Design review of a minibinder against Escherichia coli CspF

The binder covers a surface of the cold shock-like protein CspF where strands and their connecting loops meet a partly hydrophobic helical stretch. All structures and outcomes here are computed, and none has been checked by experiment.

Target sequence: MSRKMTGIVKTFDGKSGKGLITPSDGRIDVQLHVSALNLRDAEEITTGLRVEFCRINGLRGPSAANVYLS

Starting binder, 91 residues: MIKIQINLLIRLKSGKLESFRSGLASSEEAKKKIRKKAKDFYLKYIDKIDTVFVMVIYFDEDEEDDYQLYAETGRYDAKDLKKFVKDFLDQ

The two are predicted to dock like this:
Amino acid sequence: MSRKMTGIVKTFDGKSGKGLITPSDGRIDVQLHVSALNLRDAEEITTGLRVEFCRINGLRGPSAANVYLS
Amino acid sequence: MIKIQINLLIRLKSGKLESFRSGLASSEEAKKKIRKKAKDFYLKYIDKIDTVFVMVIYFDEDEEDDYQLYAETGRYDAKDLKKFVKDFLDQ
């Protein structure tokens, strides 16, 4: 596990389980999937929260893995 | 060698969430074990499932830069659970 990043949840839709994170380092928005969260964080996640995550490659562009609320 | 990790988030018909997160599996035996554990977790809730969200994270041990992480994701409604099992749990 080489790179942890921080960011802010830009969007999140609980029905689809999809959203976006805006990384703190100014890179493009990263896809957020609810399955990347633990149970407690999945229950609490909403727009505006600060997260830590690992940036990974996804089929449709950059995605977040191992996402945790800060 | 490719390592994997399996994450499941299950939304129950009640609205309650349940989650499973495997450890990192390198060998084919370890990969088979984490798929079985994920399947056992899924089966515990099978009659109550509204939606399954899955992420399988792939790690390339031979790459230094960010481990070339790659992910497959899925969302499966109760009517599609046989496809979920086939796609992610029966290997």
């Amino acid at each position: 596990m080489s790179r942890k990043m921080t960011g802010i949840v830009k969007t999140f839709d609980g029905k689809s389980g999809k959203g976006l994170i805006t990384p703190s380092d100014g890179r493009i928005d990263v896809q957020l999937h609810v399955s990347a969260l633990n149970l407690r964080d999945a229950e609490e996640i909403t727009t505006g929260l600060r997260v830590e995550f690992c940036r990974i490659n996804g089929l449709r562009g950059p995605s977040a893995a191992n996402v945790y609320l800060s | 060698m490719i390592k994997i990790q399996i994450n499941l988030l299950i939304r129950l018909k009640s609205g309650k969430l349940e989650s499973f997160r495997s450890g990192l599996a390198s060998s084919e035996e370890a990969k088979k074990k984490i798929r079985k554990k994920a399947k056992d977790f899924y089966l515990k809730y099978i009659d109550k499932i509204d939606t399954v969200f899955v992420m399988v994270i792939y790690f390339d041990e031979d790459e230094e830069d960010d481990y070339q992480l790659y992910a497959e994701t899925g969302r499966y409604d109760a009517k599609d659970l046989k496809k979920f099992v086939k796609d992610f749990l029966d290997q």

Each mutant is built on and compared with the incumbent, the best design up to that point.

The first substitution is Asp66→Glu, in a binder loop where the aspartate's backbone hydrogen-bonds to target Ser2. It is predicted to be neutral, and the starting design stays. Glu66 rests against target Met1 while the backbone of binder Gln68 takes over the bond to Ser2, apparently an even trade.

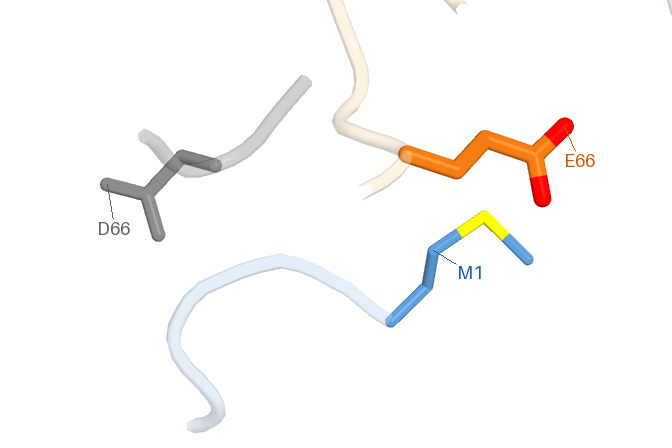
Asp66→Glu near target Met1, with the old binder overlaid on the new pose, the old side chain gray, the new one orange and the target blue. Only one of the repeated predictions is pictured each time, with dashes for its possible hydrogen bonds; the text follows the consensus of the predictions, so the two can differ.

The next mutant combines Val54→Ala on binder strand 3 with Leu69→Tyr and Arg75→Thr on strand 4. Val54 grazes target Ser35, Leu69 lies against target Ile56, and Arg75 touches target Ser16 and hydrogen-bonds to the Lys15 backbone. The combination is predicted to be strongly beneficial and becomes the incumbent. Thr75 hydrogen-bonds to target His33 and the Ser16 backbone, and the backbone of binder Gly74 also bonds to His33. Tyr69 keeps Ile56 and pairs backbones with target Asn57, while Ala54 makes only glancing contact. Smaller side chains may let the sheet settle around His33, but this mutant cannot assign the credit.

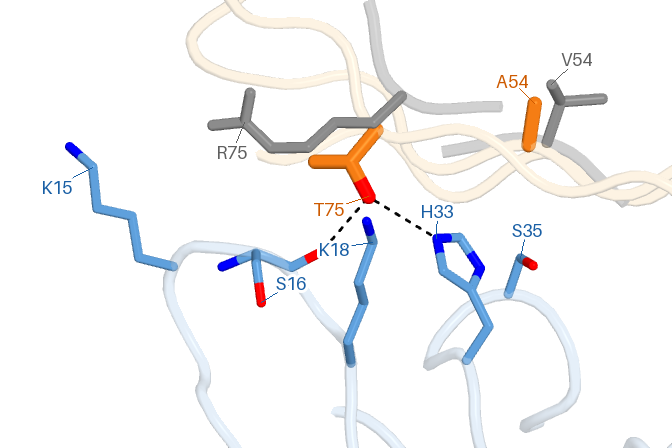
Arg75→Thr and Val54→Ala with target Lys15, Ser16, Lys18, His33 and Ser35.

Gly74→Leu adds a side chain where the backbone of binder strand 4 bonds to target His33. The predicted effect is strongly deleterious, so glycine stays. Leu74 loses the bond and only brushes the histidine, and new contacts with target Met1, Asn57 and Leu59 do not compensate. The bulk probably prevents the strand's close approach.

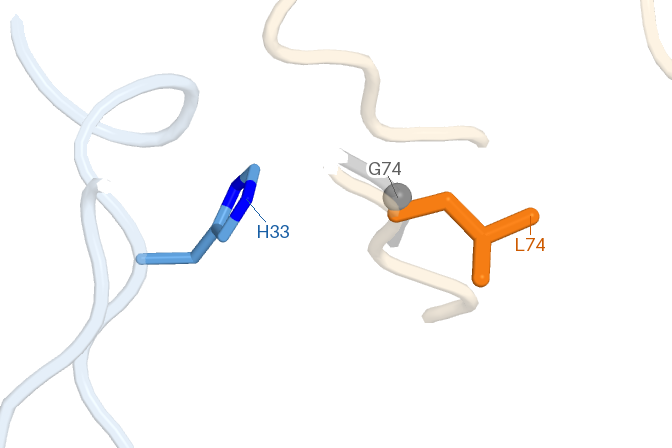
Gly74→Leu beside target His33.

On binder strand 3, Phe53→His alters a ring that spans target Ser16, Gly17, His33 and Val34. This mutant is predicted to be highly deleterious and is dropped. Histidine reaches only His33 and Val34, and the bonds from binder Arg11 to target Gly14 and from binder Gly74 to His33 disappear. The larger, nonpolar ring seems to seat this whole region.

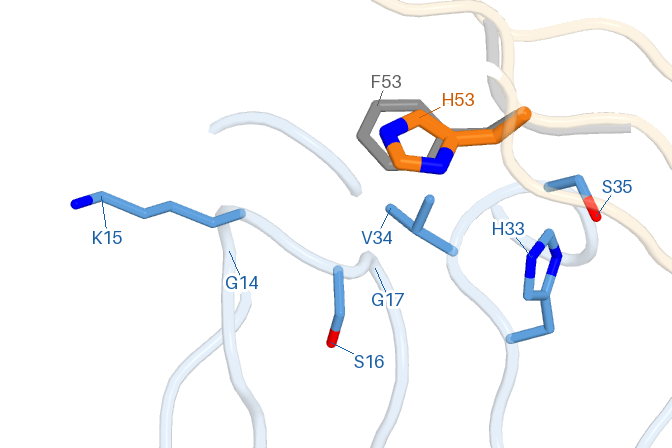
Phe53→His among target Gly14 to Gly17 and His33 to Ser35.

Asp77→Lys reverses a charge on binder strand 4, at a position with no persistent target contact. The prediction is neutral, and aspartate is kept. Lysine also stays clear of the target, which probably explains the tolerance.

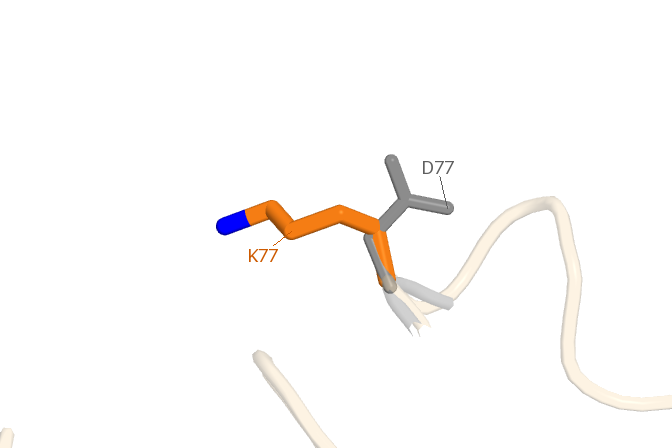
Asp77→Lys, with no target residue near enough to draw.

Asp66→Glu is now applied to the triple mutant, where the binder's loop aspartate just reaches target Arg3. It is again predicted to be neutral and is not retained. Glu66 forms a salt bridge with target Arg27 and a backbone hydrogen bond to Asn57. Lost contacts with target Ser35, Leu39 and Ala42 may offset these gains.

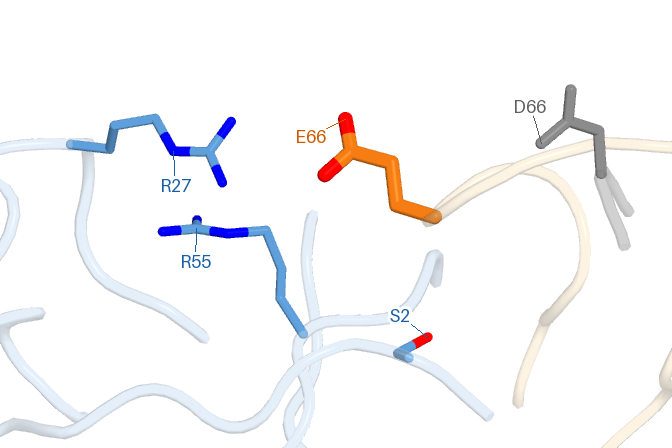
Asp66→Glu with target Ser2, Arg27 and Arg55, the old binder overlaid on the new pose.

Arg11→Glu replaces a side chain on binder strand 1 that hydrogen-bonds to the backbone of target Gly14 and Lys15. A large deleterious effect is predicted, and arginine remains. Glu11 finds no lasting partner. The likely reason is that arginine can donate hydrogen bonds to backbone carbonyls, whereas the shorter, negatively charged glutamate cannot.

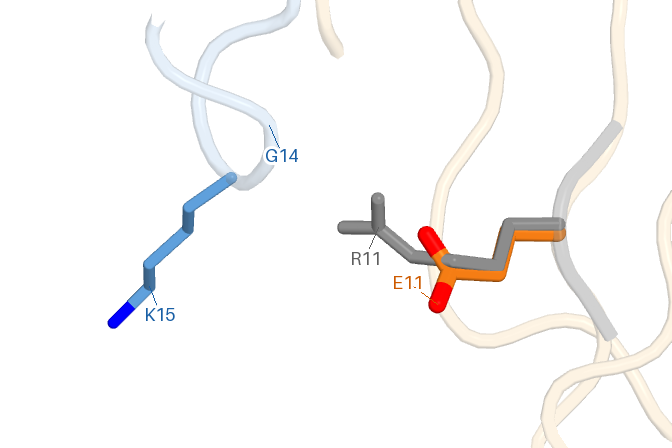
Arg11→Glu beside target Gly14 and Lys15.

Ser19→Gly removes a small polar side chain on binder strand 2 that sits against target Leu39. It is predicted to be slightly beneficial and is carried forward. Gly19 hardly meets Leu39, but binder Leu9 now contacts target Leu39 and Ser35 while giving up Ala42. Removing the serine may give the two leucines room to meet.

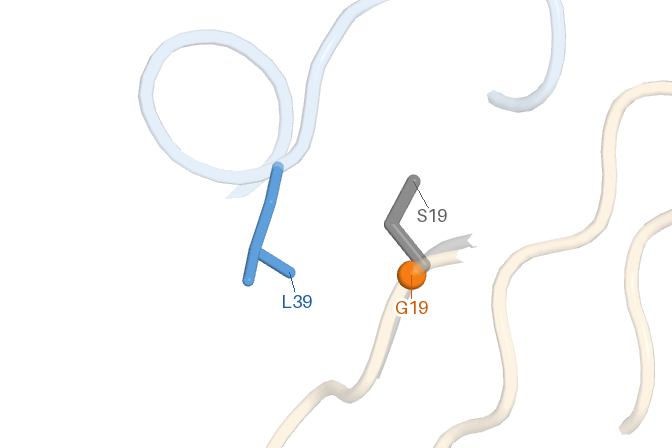
Ser19→Gly next to target Leu39.

On the same binder strand, Leu17→Phe enlarges a residue covering target Leu39, Ala42 and Glu43. With a neutral prediction, the incumbent stands. Phe17 keeps Leu39 and Glu43, and binder Leu9 picks up Ala42 in place of Ser35. This patch appears to accept either hydrophobic shape.

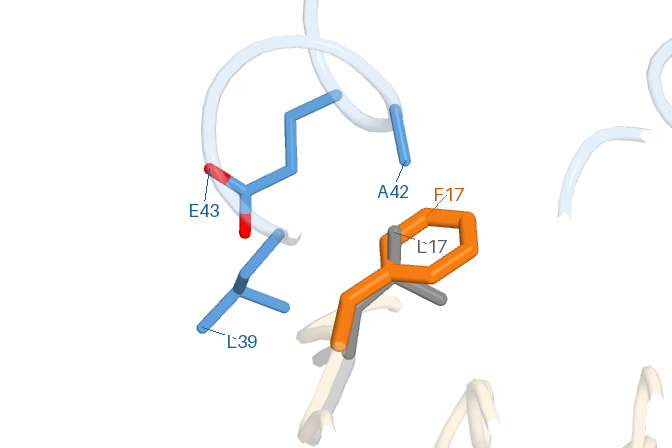
Leu17→Phe with target Leu39, Ala42 and Glu43.

Met55→Asp puts a charge on binder strand 3 where methionine rests on target Ala36. The substitution is predicted to be strongly deleterious and is discarded. Asp55 contacts target Ser35 instead, binder Asn7 loses its bond to the Ser35 backbone, and binder Tyr69 loses its backbone pairing with target Asn57. Replacing a nonpolar contact with a carboxylate that must shed water is the probable cost.

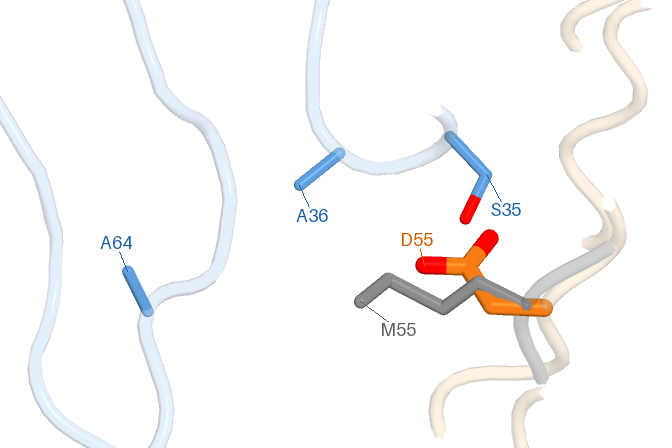
Met55→Asp with target Ser35, Ala36 and Ala64.

Glu18→Met changes a residue on binder strand 2 that only skims target Leu39. It is predicted to be neutral, leaving glutamate in place. Methionine touches Leu39 just as lightly, so its hydrophobicity presumably goes unused.

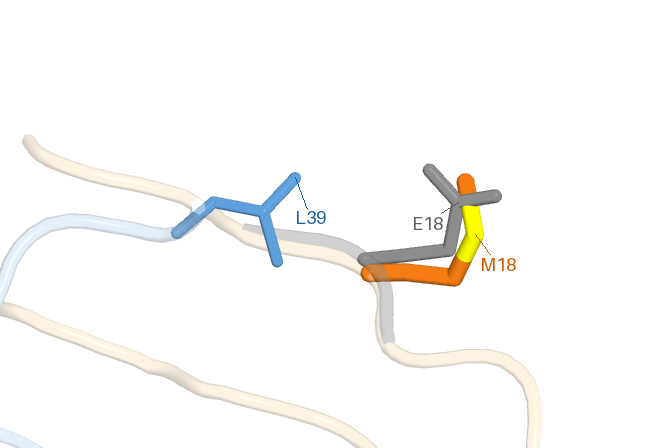
Glu18→Met near target Leu39.

Arg21→Thr, also on binder strand 2, shortens a side chain that hydrogen-bonds to the backbone of target Ala36. No appreciable change is predicted, and the incumbent is kept. Thr21 has no stable target contact and binder Tyr69 loses its packing, while binder Asp65 and Tyr67 engage the target's N-terminus. Either those contacts compensate or the arginine's bond contributes little.

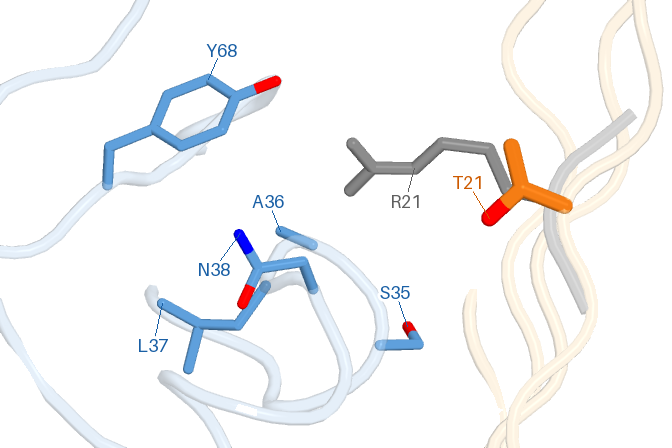
Arg21→Thr with target Ser35 to Asn38 and target Tyr68.

Phe59→Lys changes a residue on binder strand 3 that has no sustained contact with the target. Predicted to be slightly beneficial, it joins the incumbent. Lysine does not engage the target either, so the contacts leave the gain unexplained.

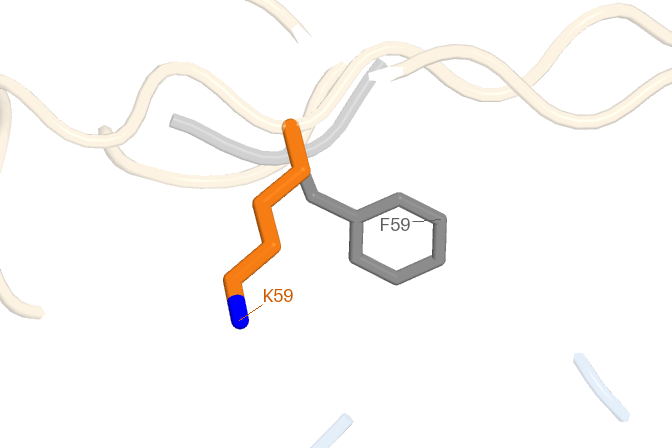
Phe59→Lys, with no target residue within drawing range.

Tyr67→His swaps rings in a binder loop, where tyrosine lightly touches target Asn57. The mutant is predicted to be neutral and is set aside. Histidine makes the same faint contact, suggesting that little depends on this ring.

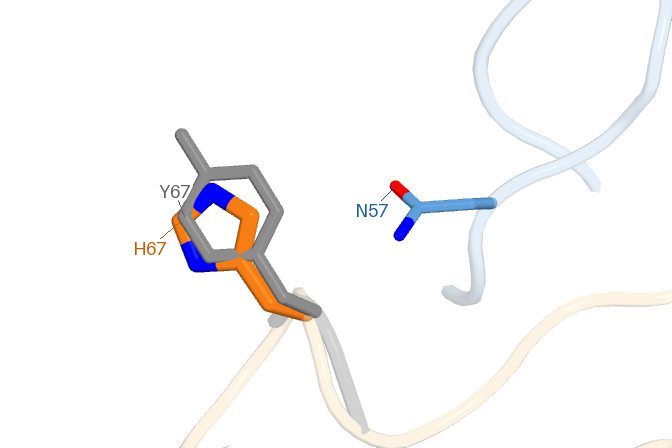
Tyr67→His near target Asn57.

Tyr69→Leu restores the starting residue on binder strand 4, where tyrosine lies against target Met1 and Ile56 and hydrogen-bonds to Met1 and, through its backbone, Asn57. The reversion is predicted to be neutral, so tyrosine stays. Leucine keeps the packing without the hydrogen bonds. This suggests that the triple mutant's gain owes more to Val54→Ala, Arg75→Thr or both, although the background has changed since then.

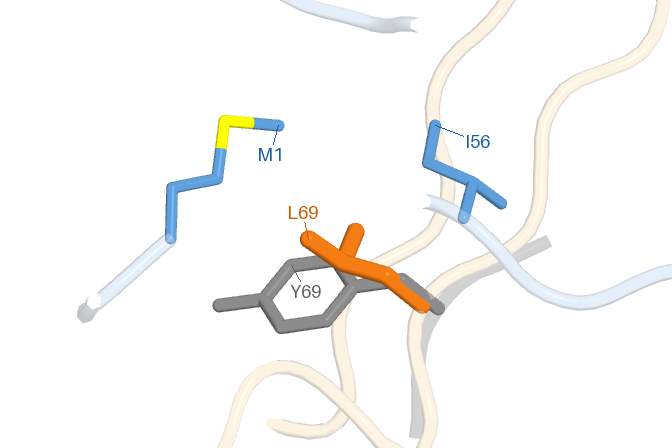
Tyr69→Leu with target Met1 and Ile56.

The best design carries Ser19→Gly, Val54→Ala, Phe59→Lys, Leu69→Tyr and Arg75→Thr. Together they are predicted to be strongly beneficial relative to the start, and the interface is modelled with confidence.

Final binder: MIKIQINLLIRLKSGKLEGFRSGLASSEEAKKKIRKKAKDFYLKYIDKIDTVFAMVIYKDEDEEDDYQYYAETGTYDAKDLKKFVKDFLDQ

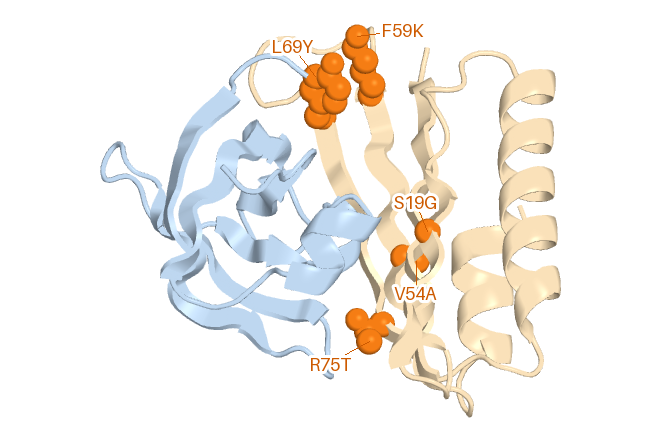
The final complex, with the target pale blue, the binder pale orange and side chains that differ from the start as orange spheres.

The predictions favor a hydrophobic center bordered by hydrogen bonds. Binder position 53 prefers a nonpolar aromatic ring over target Ser16, Gly17, His33 and Val34, and position 55 a nonpolar side chain against target Ala36. Binder Leu9 and either leucine or phenylalanine at 17 cover the patch around target Leu39, with glycine slightly preferred to serine at 19. At the border, the models favor a long hydrogen-bond donor at binder position 11 for the target backbone around Gly14, and glycine at 74 beside target His33. Binder Ala54 and Thr75 are best kept together, since neither is tested alone, and either leucine or tyrosine at 69 can cover target Ile56.

Binder positions 18, 21, 66, 67 and 77 tolerate the substitutions tried, and lysine has a slight predicted edge at 59. The changes to avoid, by these predictions, are an acidic residue at 11 or 55, a smaller polar ring at 53, and bulk at 74.